Engineer: How does a nanobody grip a surface where greasy side chains and exposed backbone lie among acidic residues? The target is a lasso peptide biosynthesis PqqD family chaperone from Pseudomonas.

Target sequence: MSEITLSTHLSRVPDLIATEMDGDLVMMSIEKGQYFGIGGIGSRVWTLLETPMSIADLARIILQEYEVDEVTCQADLLTFAQDLLDHGVVRAS

Starting nanobody, numbered sequentially along the chain: DVQLQASGGGSVQAGGSLRLSCVASQNIFGRGSAGWYRQVPGSQRERVALIDGSRTSYAGSVEGRFTISRDNAKNSIYLQMNNLKPEDSAVYYCRAEVFYSYWGQGTQVTVSS

In silico complex, binder last:
């Protein structure tokens, strides 16, 4: 169980502690026991995940809101999604 | 790993101008938004300028005096600061906002009366 795709759905792990610091959203990594920050597009993705969503749907919304290249955005989002999974802050289905 | 290098700070008299530069080690400024922030000791960082594609926005305190620009071929963003005031004195940080935030090390701007 290791490879995510654009069809993978993400949902937030419940009861995470998150706070805003210097314009970034700061969260505790459950798996790494460290704080990490996300901002810009990452913060928007986190907001969208108030409802479980596929990575394809996340990318579609981001592409409507930001002036970024589609192929690059999809690749970066897959990398970001994998990193969120590794931090234990989201689940995949 | 992405590294941002800020430069162009210095000392200037009130009413003067400075141009800040920020160079990224990778082509990231076209992959999301980017901006300039400033911080005086004891305060939170304040966003002063943001660029996202063709769109720009500014803090009210600097609007009309500061201009952010981007040169993707040089992996760089800039902040042109005109009509500087003593209250503009701060450490200025560049930031790239893709899915994570990347910050430069800061460059000091000092404006004397």

Analyst: It has to cover nonpolar surface while giving polar groups partners in place of water. All structures and binding changes here are computed, not measured.

Engineer: Take F99N+Y100G in the binder's CDR3. F99 lies against target I41, G42, V45, D76, L77 and F80. Y100 meets target I38 and F80 and hydrogen-bonds to D83.

Analyst: The design is inferior by the score, with no reliable pose. Removing both rings probably leaves the hydrophobic patch uncovered.

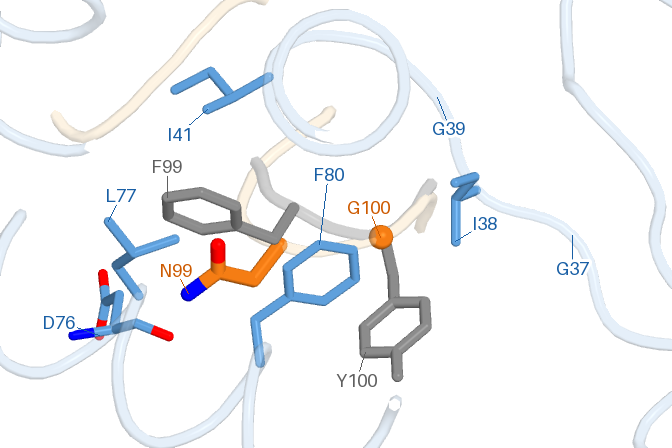
F99N+Y100G overlaid on the earlier pose near target I41 and F80, with old side chains gray, new ones orange and target residues blue. Throughout, dashed lines are the polar contacts of just the one model drawn; the text counts only contacts that most of the models share.

Engineer: What about F99S+S101V? Binder S101 hydrogen-bonds to target D24.

Analyst: That is computed to be strongly unfavorable, and placement is uncertain. Serine cannot fill the ring's space, and valine lacks a hydroxyl; either could matter.

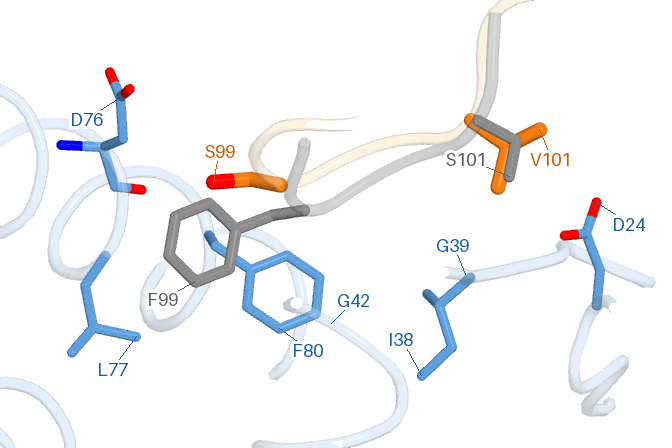
F99S+S101V overlaid on the earlier pose near target D24, L77 and F80.

Engineer: In CDR2, D52 rests against target Y66. What does D52N do?

Analyst: It is expected to enhance affinity and becomes the best design so far. N52 keeps Y66 and hydrogen-bonds to the target backbone at E65 and E67, while binder S33 gains contact with Y66. The amide likely helps by donating hydrogen bonds and removing a negative charge beside two glutamates.

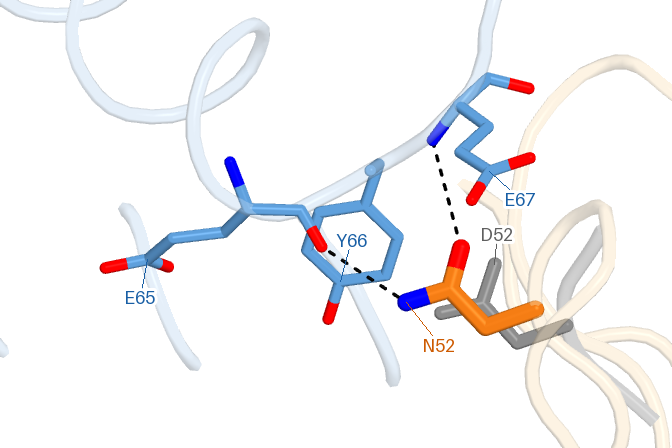
D52N beside target E65, Y66 and E67.

Engineer: And N52S, at that same backbone contact?

Analyst: It is far inferior by the score. S52 only grazes target E67, and binder S33 loses Y66. Serine seems too short to bridge this loop, so N52 stays.

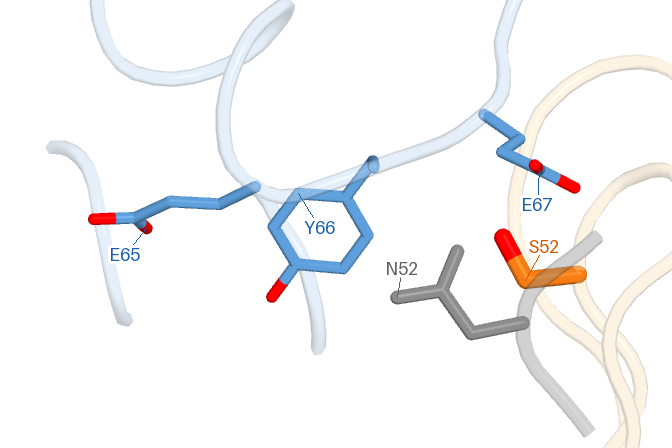
N52S beside target E65, Y66 and E67.

Engineer: Consider E97Y+Y100S. Binder E97 sits against target G40, and Y100 spans I38, F80 and D83.

Analyst: Affinity is expected to fall sharply, and no dependable pose emerges. Added bulk at 97 or the missing ring at 100 could be responsible.

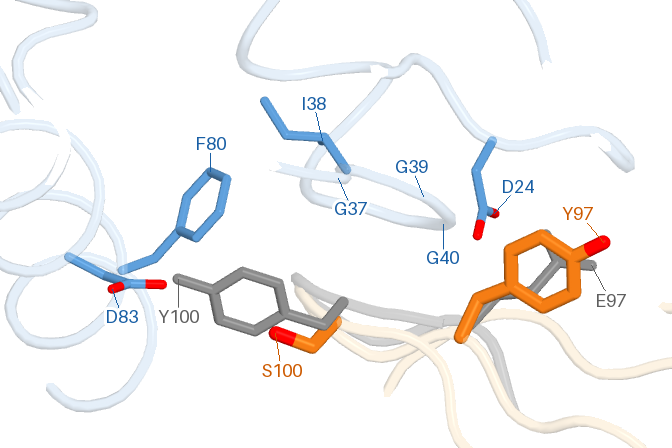
E97Y+Y100S near target G40, F80 and D83.

Engineer: How about G53D+Y100F? Binder G53 just brushes target E67, and Y100 hydrogen-bonds to D83.

Analyst: The pair is computed to be very unfavorable, with the pose unresolved. Phenylalanine cannot make that bond, and aspartate could repel E67, but the effects are inseparable here.

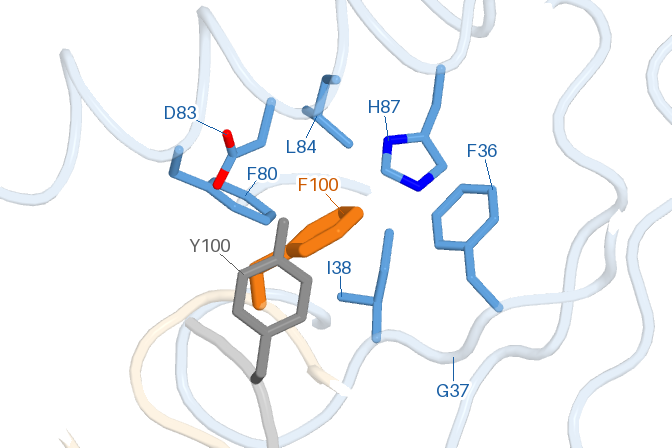
Y100F near target I38, F80 and D83.

Engineer: Next is G30N+R95K. In CDR1, G30 skims target E67 and V68. In CDR3, R95 forms a salt bridge with target D24 and bonds to the G23 backbone.

Analyst: This design is superior by the score, and both replacements carry forward. K95 keeps the salt bridge without the G23 bond, and N30 remains peripheral. The contacts do not explain the gain.

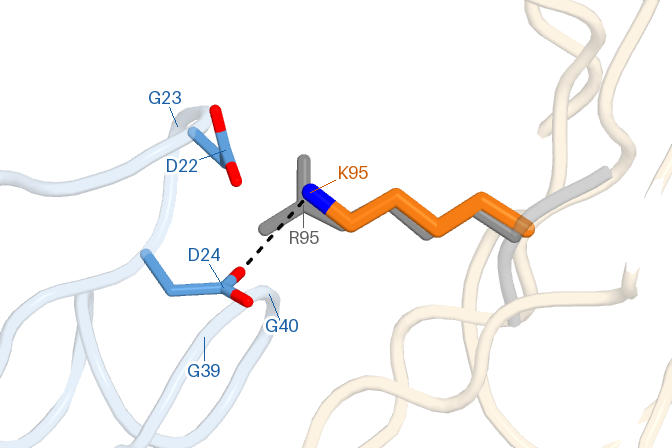
R95K near target G23 and D24.

Engineer: What of E97L+Y100L, changing the residues against target G40 and against I38, F80 and D83?

Analyst: It is far inferior by the score and has no trustworthy pose. Hydrophobicity alone appears insufficient, since leucine offers neither glutamate's charge nor tyrosine's ring and hydroxyl.

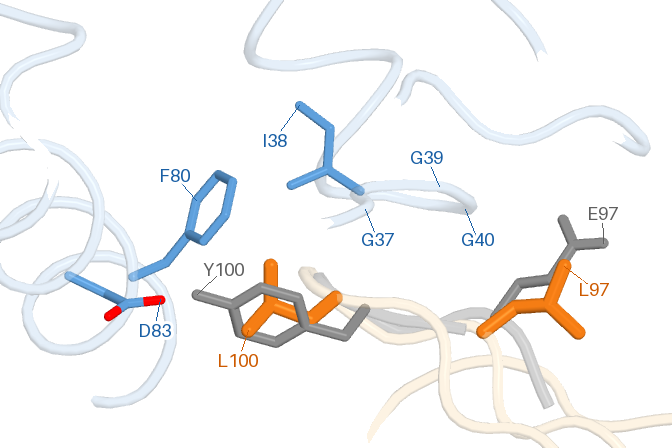
E97L+Y100L near target G40, F80 and D83.

Engineer: Take S33A+V98H. Binder S33 touches target Y66, and V98 bonds backbone to backbone with target I41 and G42.

Analyst: The combination is computed to be favorable and becomes the best design so far. A33 keeps Y66. H98 retains the I41 bond, loses the G42 one, and rests against target D76 with a hydrogen bond. That new partner may explain the gain, though alanine could contribute.

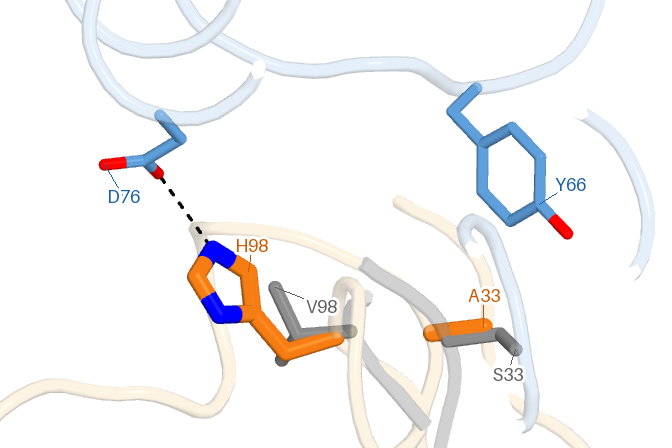
S33A+V98H near target Y66 and D76.

Engineer: And A33Y+F99W? A33 meets target Y66, while F99 fills the patch around I41 and F80 and now bonds to the G42 backbone.

Analyst: A large loss of affinity is expected, with no reliable placement. Both side chains grow, so crowding at either site is plausible.

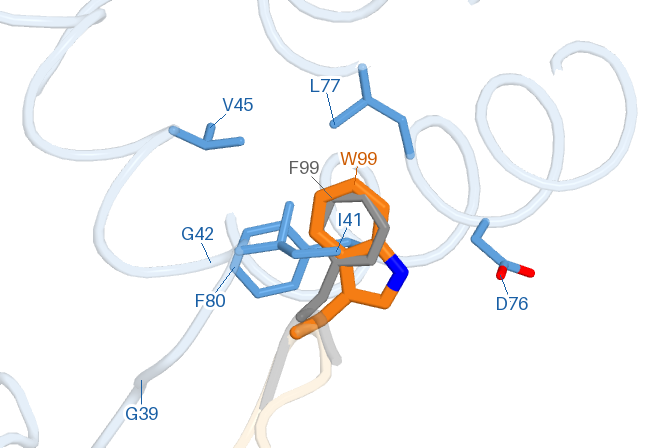
F99W among target I41, V45, L77 and F80.

Engineer: What about Y100S+S101I, where the old hydroxyls bond to target D83 and D24?

Analyst: It is computed to be unfavorable. S100 merely grazes target G39, and I101 leans on D24 and G39. Binder E97 loses G40, and F99 loses its G42 bond. The new nonpolar contact apparently cannot make up for the lost ring and hydrogen bonds.

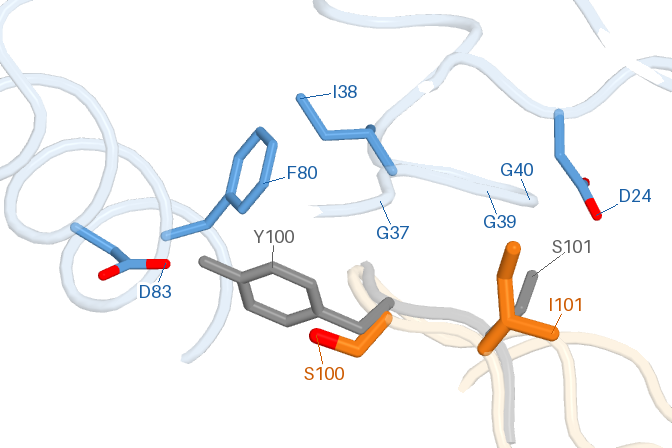
Y100S+S101I near target D24, G39 and D83.

Engineer: Consider R31N+E97D. Binder R31 touches target T72 and forms a salt bridge with D76; E97 adjoins G40.

Analyst: The design is far inferior by the score. N31 keeps T72 and bonds to the target's D69 backbone, but the salt bridge disappears. D97 sits close to the like charge of target D24, and binder N52 loses its backbone bonds. Both charge changes probably hurt.

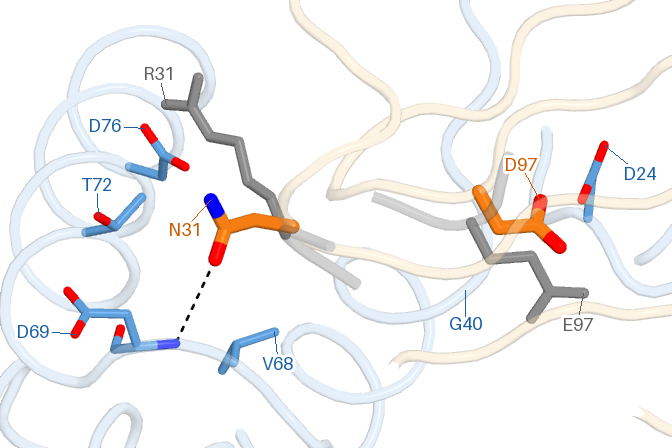
R31N+E97D near target D24, D69, T72 and D76.

Engineer: How does N30F+S101R fare? N30 is at the edge of target V68, and S101 bonds to D24.

Analyst: It is about level by the score and is not kept. F30 stays peripheral. R101 forms salt bridges with target D22 and D24 and touches M21, G37 and I38. However, binder N52 loses Y66 and F99 loses V45, so gains and losses may cancel.

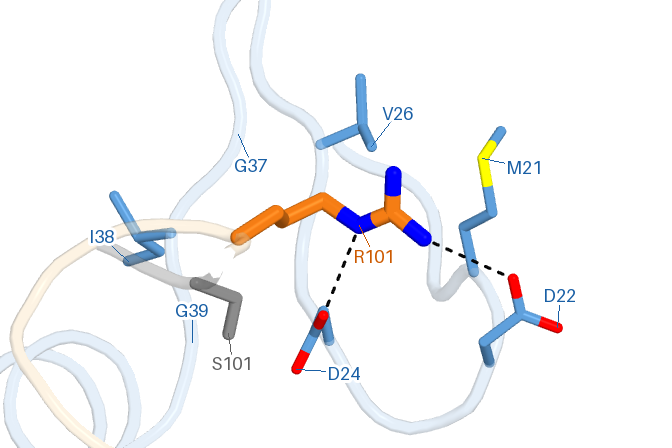
S101R near target M21, D22, D24 and I38.

Engineer: Take G53M+R55K. G53 lies just off target E67, while binder R55 forms a salt bridge with E67 and bonds to the E65 backbone.

Analyst: That is expected to reduce affinity greatly. M53 lies along target E65, Y66 and E67, but K55 holds no stable contact, and N52 loses its E67 bond. Lysine may lack arginine's bridging geometry, or methionine may displace the loop.

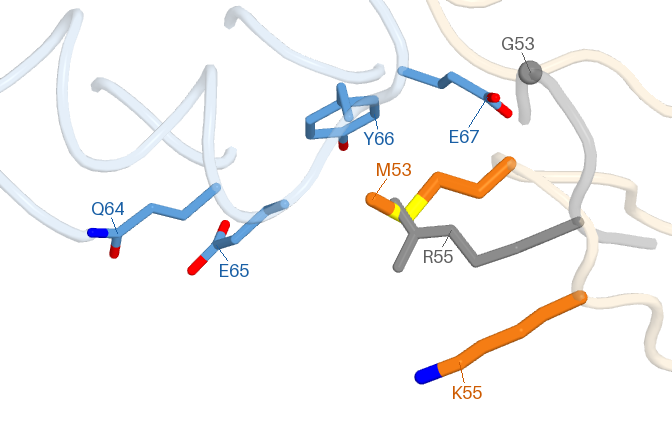
G53M+R55K beside target E65, Y66 and E67.

Engineer: And G53P alone, at that light contact with E67?

Analyst: It is computed to be strongly unfavorable. Proline presses against target E67, but binder A33 and N52 lose Y66, and N52 loses its E65 bond. Glycine's small size or flexibility probably lets CDR2 seat properly, which fits the aspartate and methionine designs too.

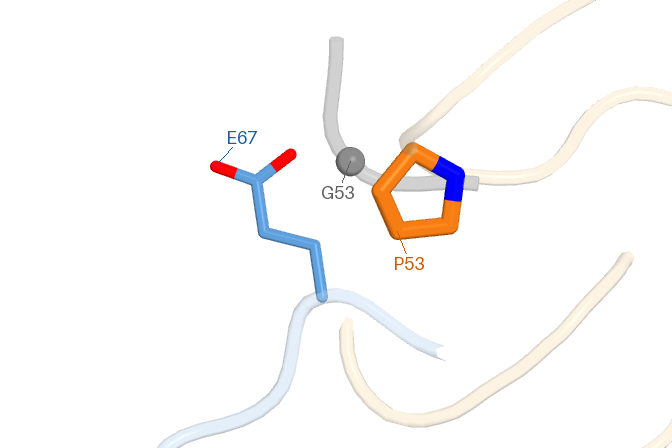
G53P beside target E67.

Engineer: What about Y100H, replacing the ring that meets target I38, F80 and D83?

Analyst: Predicted affinity is essentially unchanged, so tyrosine stays. H100 keeps F80 and the D83 bond, trading I38 for target F36 and a bond to the G37 backbone. A ring that donates a hydrogen bond seems to suffice.

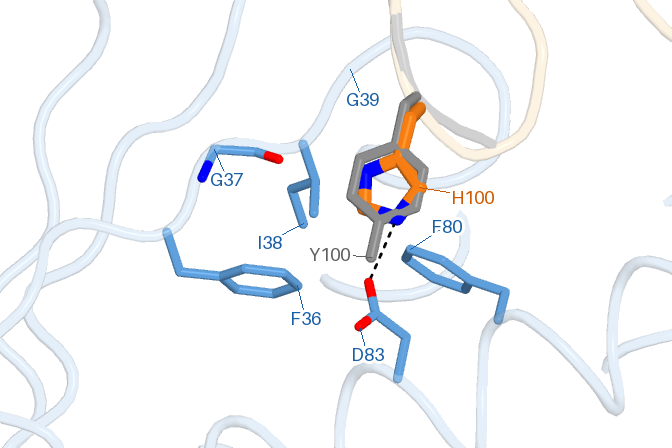
Y100H near target F36, G37, F80 and D83.

Engineer: Which design is best overall?

Analyst: The one with G30N+S33A+D52N+R95K+V98H. It is far superior to the start by the score, and its interface is modelled with confidence.

Final sequence: DVQLQASGGGSVQAGGSLRLSCVASQNIFNRGAAGWYRQVPGSQRERVALINGSRTSYAGSVEGRFTISRDNAKNSIYLQMNNLKPEDSAVYYCKAEHFYSYWGQGTQVTVSS

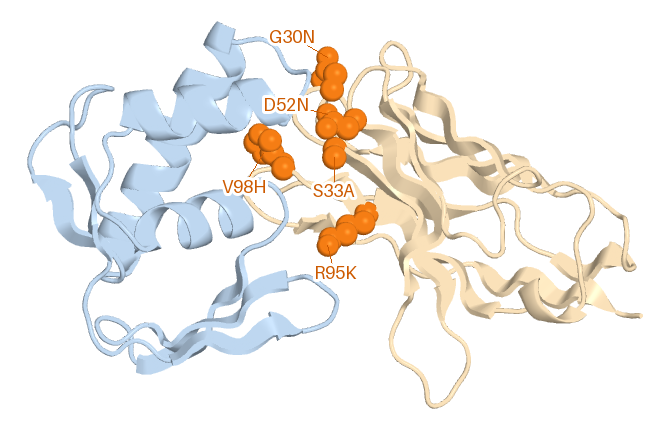
The final complex, with the target pale blue, the binder pale orange and the changed side chains as orange spheres.

Engineer: What does this target want from a binder?

Analyst: The predictions favor phenylalanine at binder position 99 for the target's I41, V45, L77 and F80 patch, and a hydrogen-bonding ring, tyrosine or histidine, at 100 for F80 and D83. On the target's E65 to E67 loop, they favor asparagine at 52 and glycine at 53, with A33, S54 and R55 alongside. The other acids pair with donors and positive charges: binder R31 and H98 for target D76, and K95 and S101 for D24.

They disfavor aspartate or serine at 52 and proline at 53. With less certainty, because those replacements come in pairs, they also argue against losing either CDR3 ring, enlarging 33 or 99, and replacing R31, R55 or E97.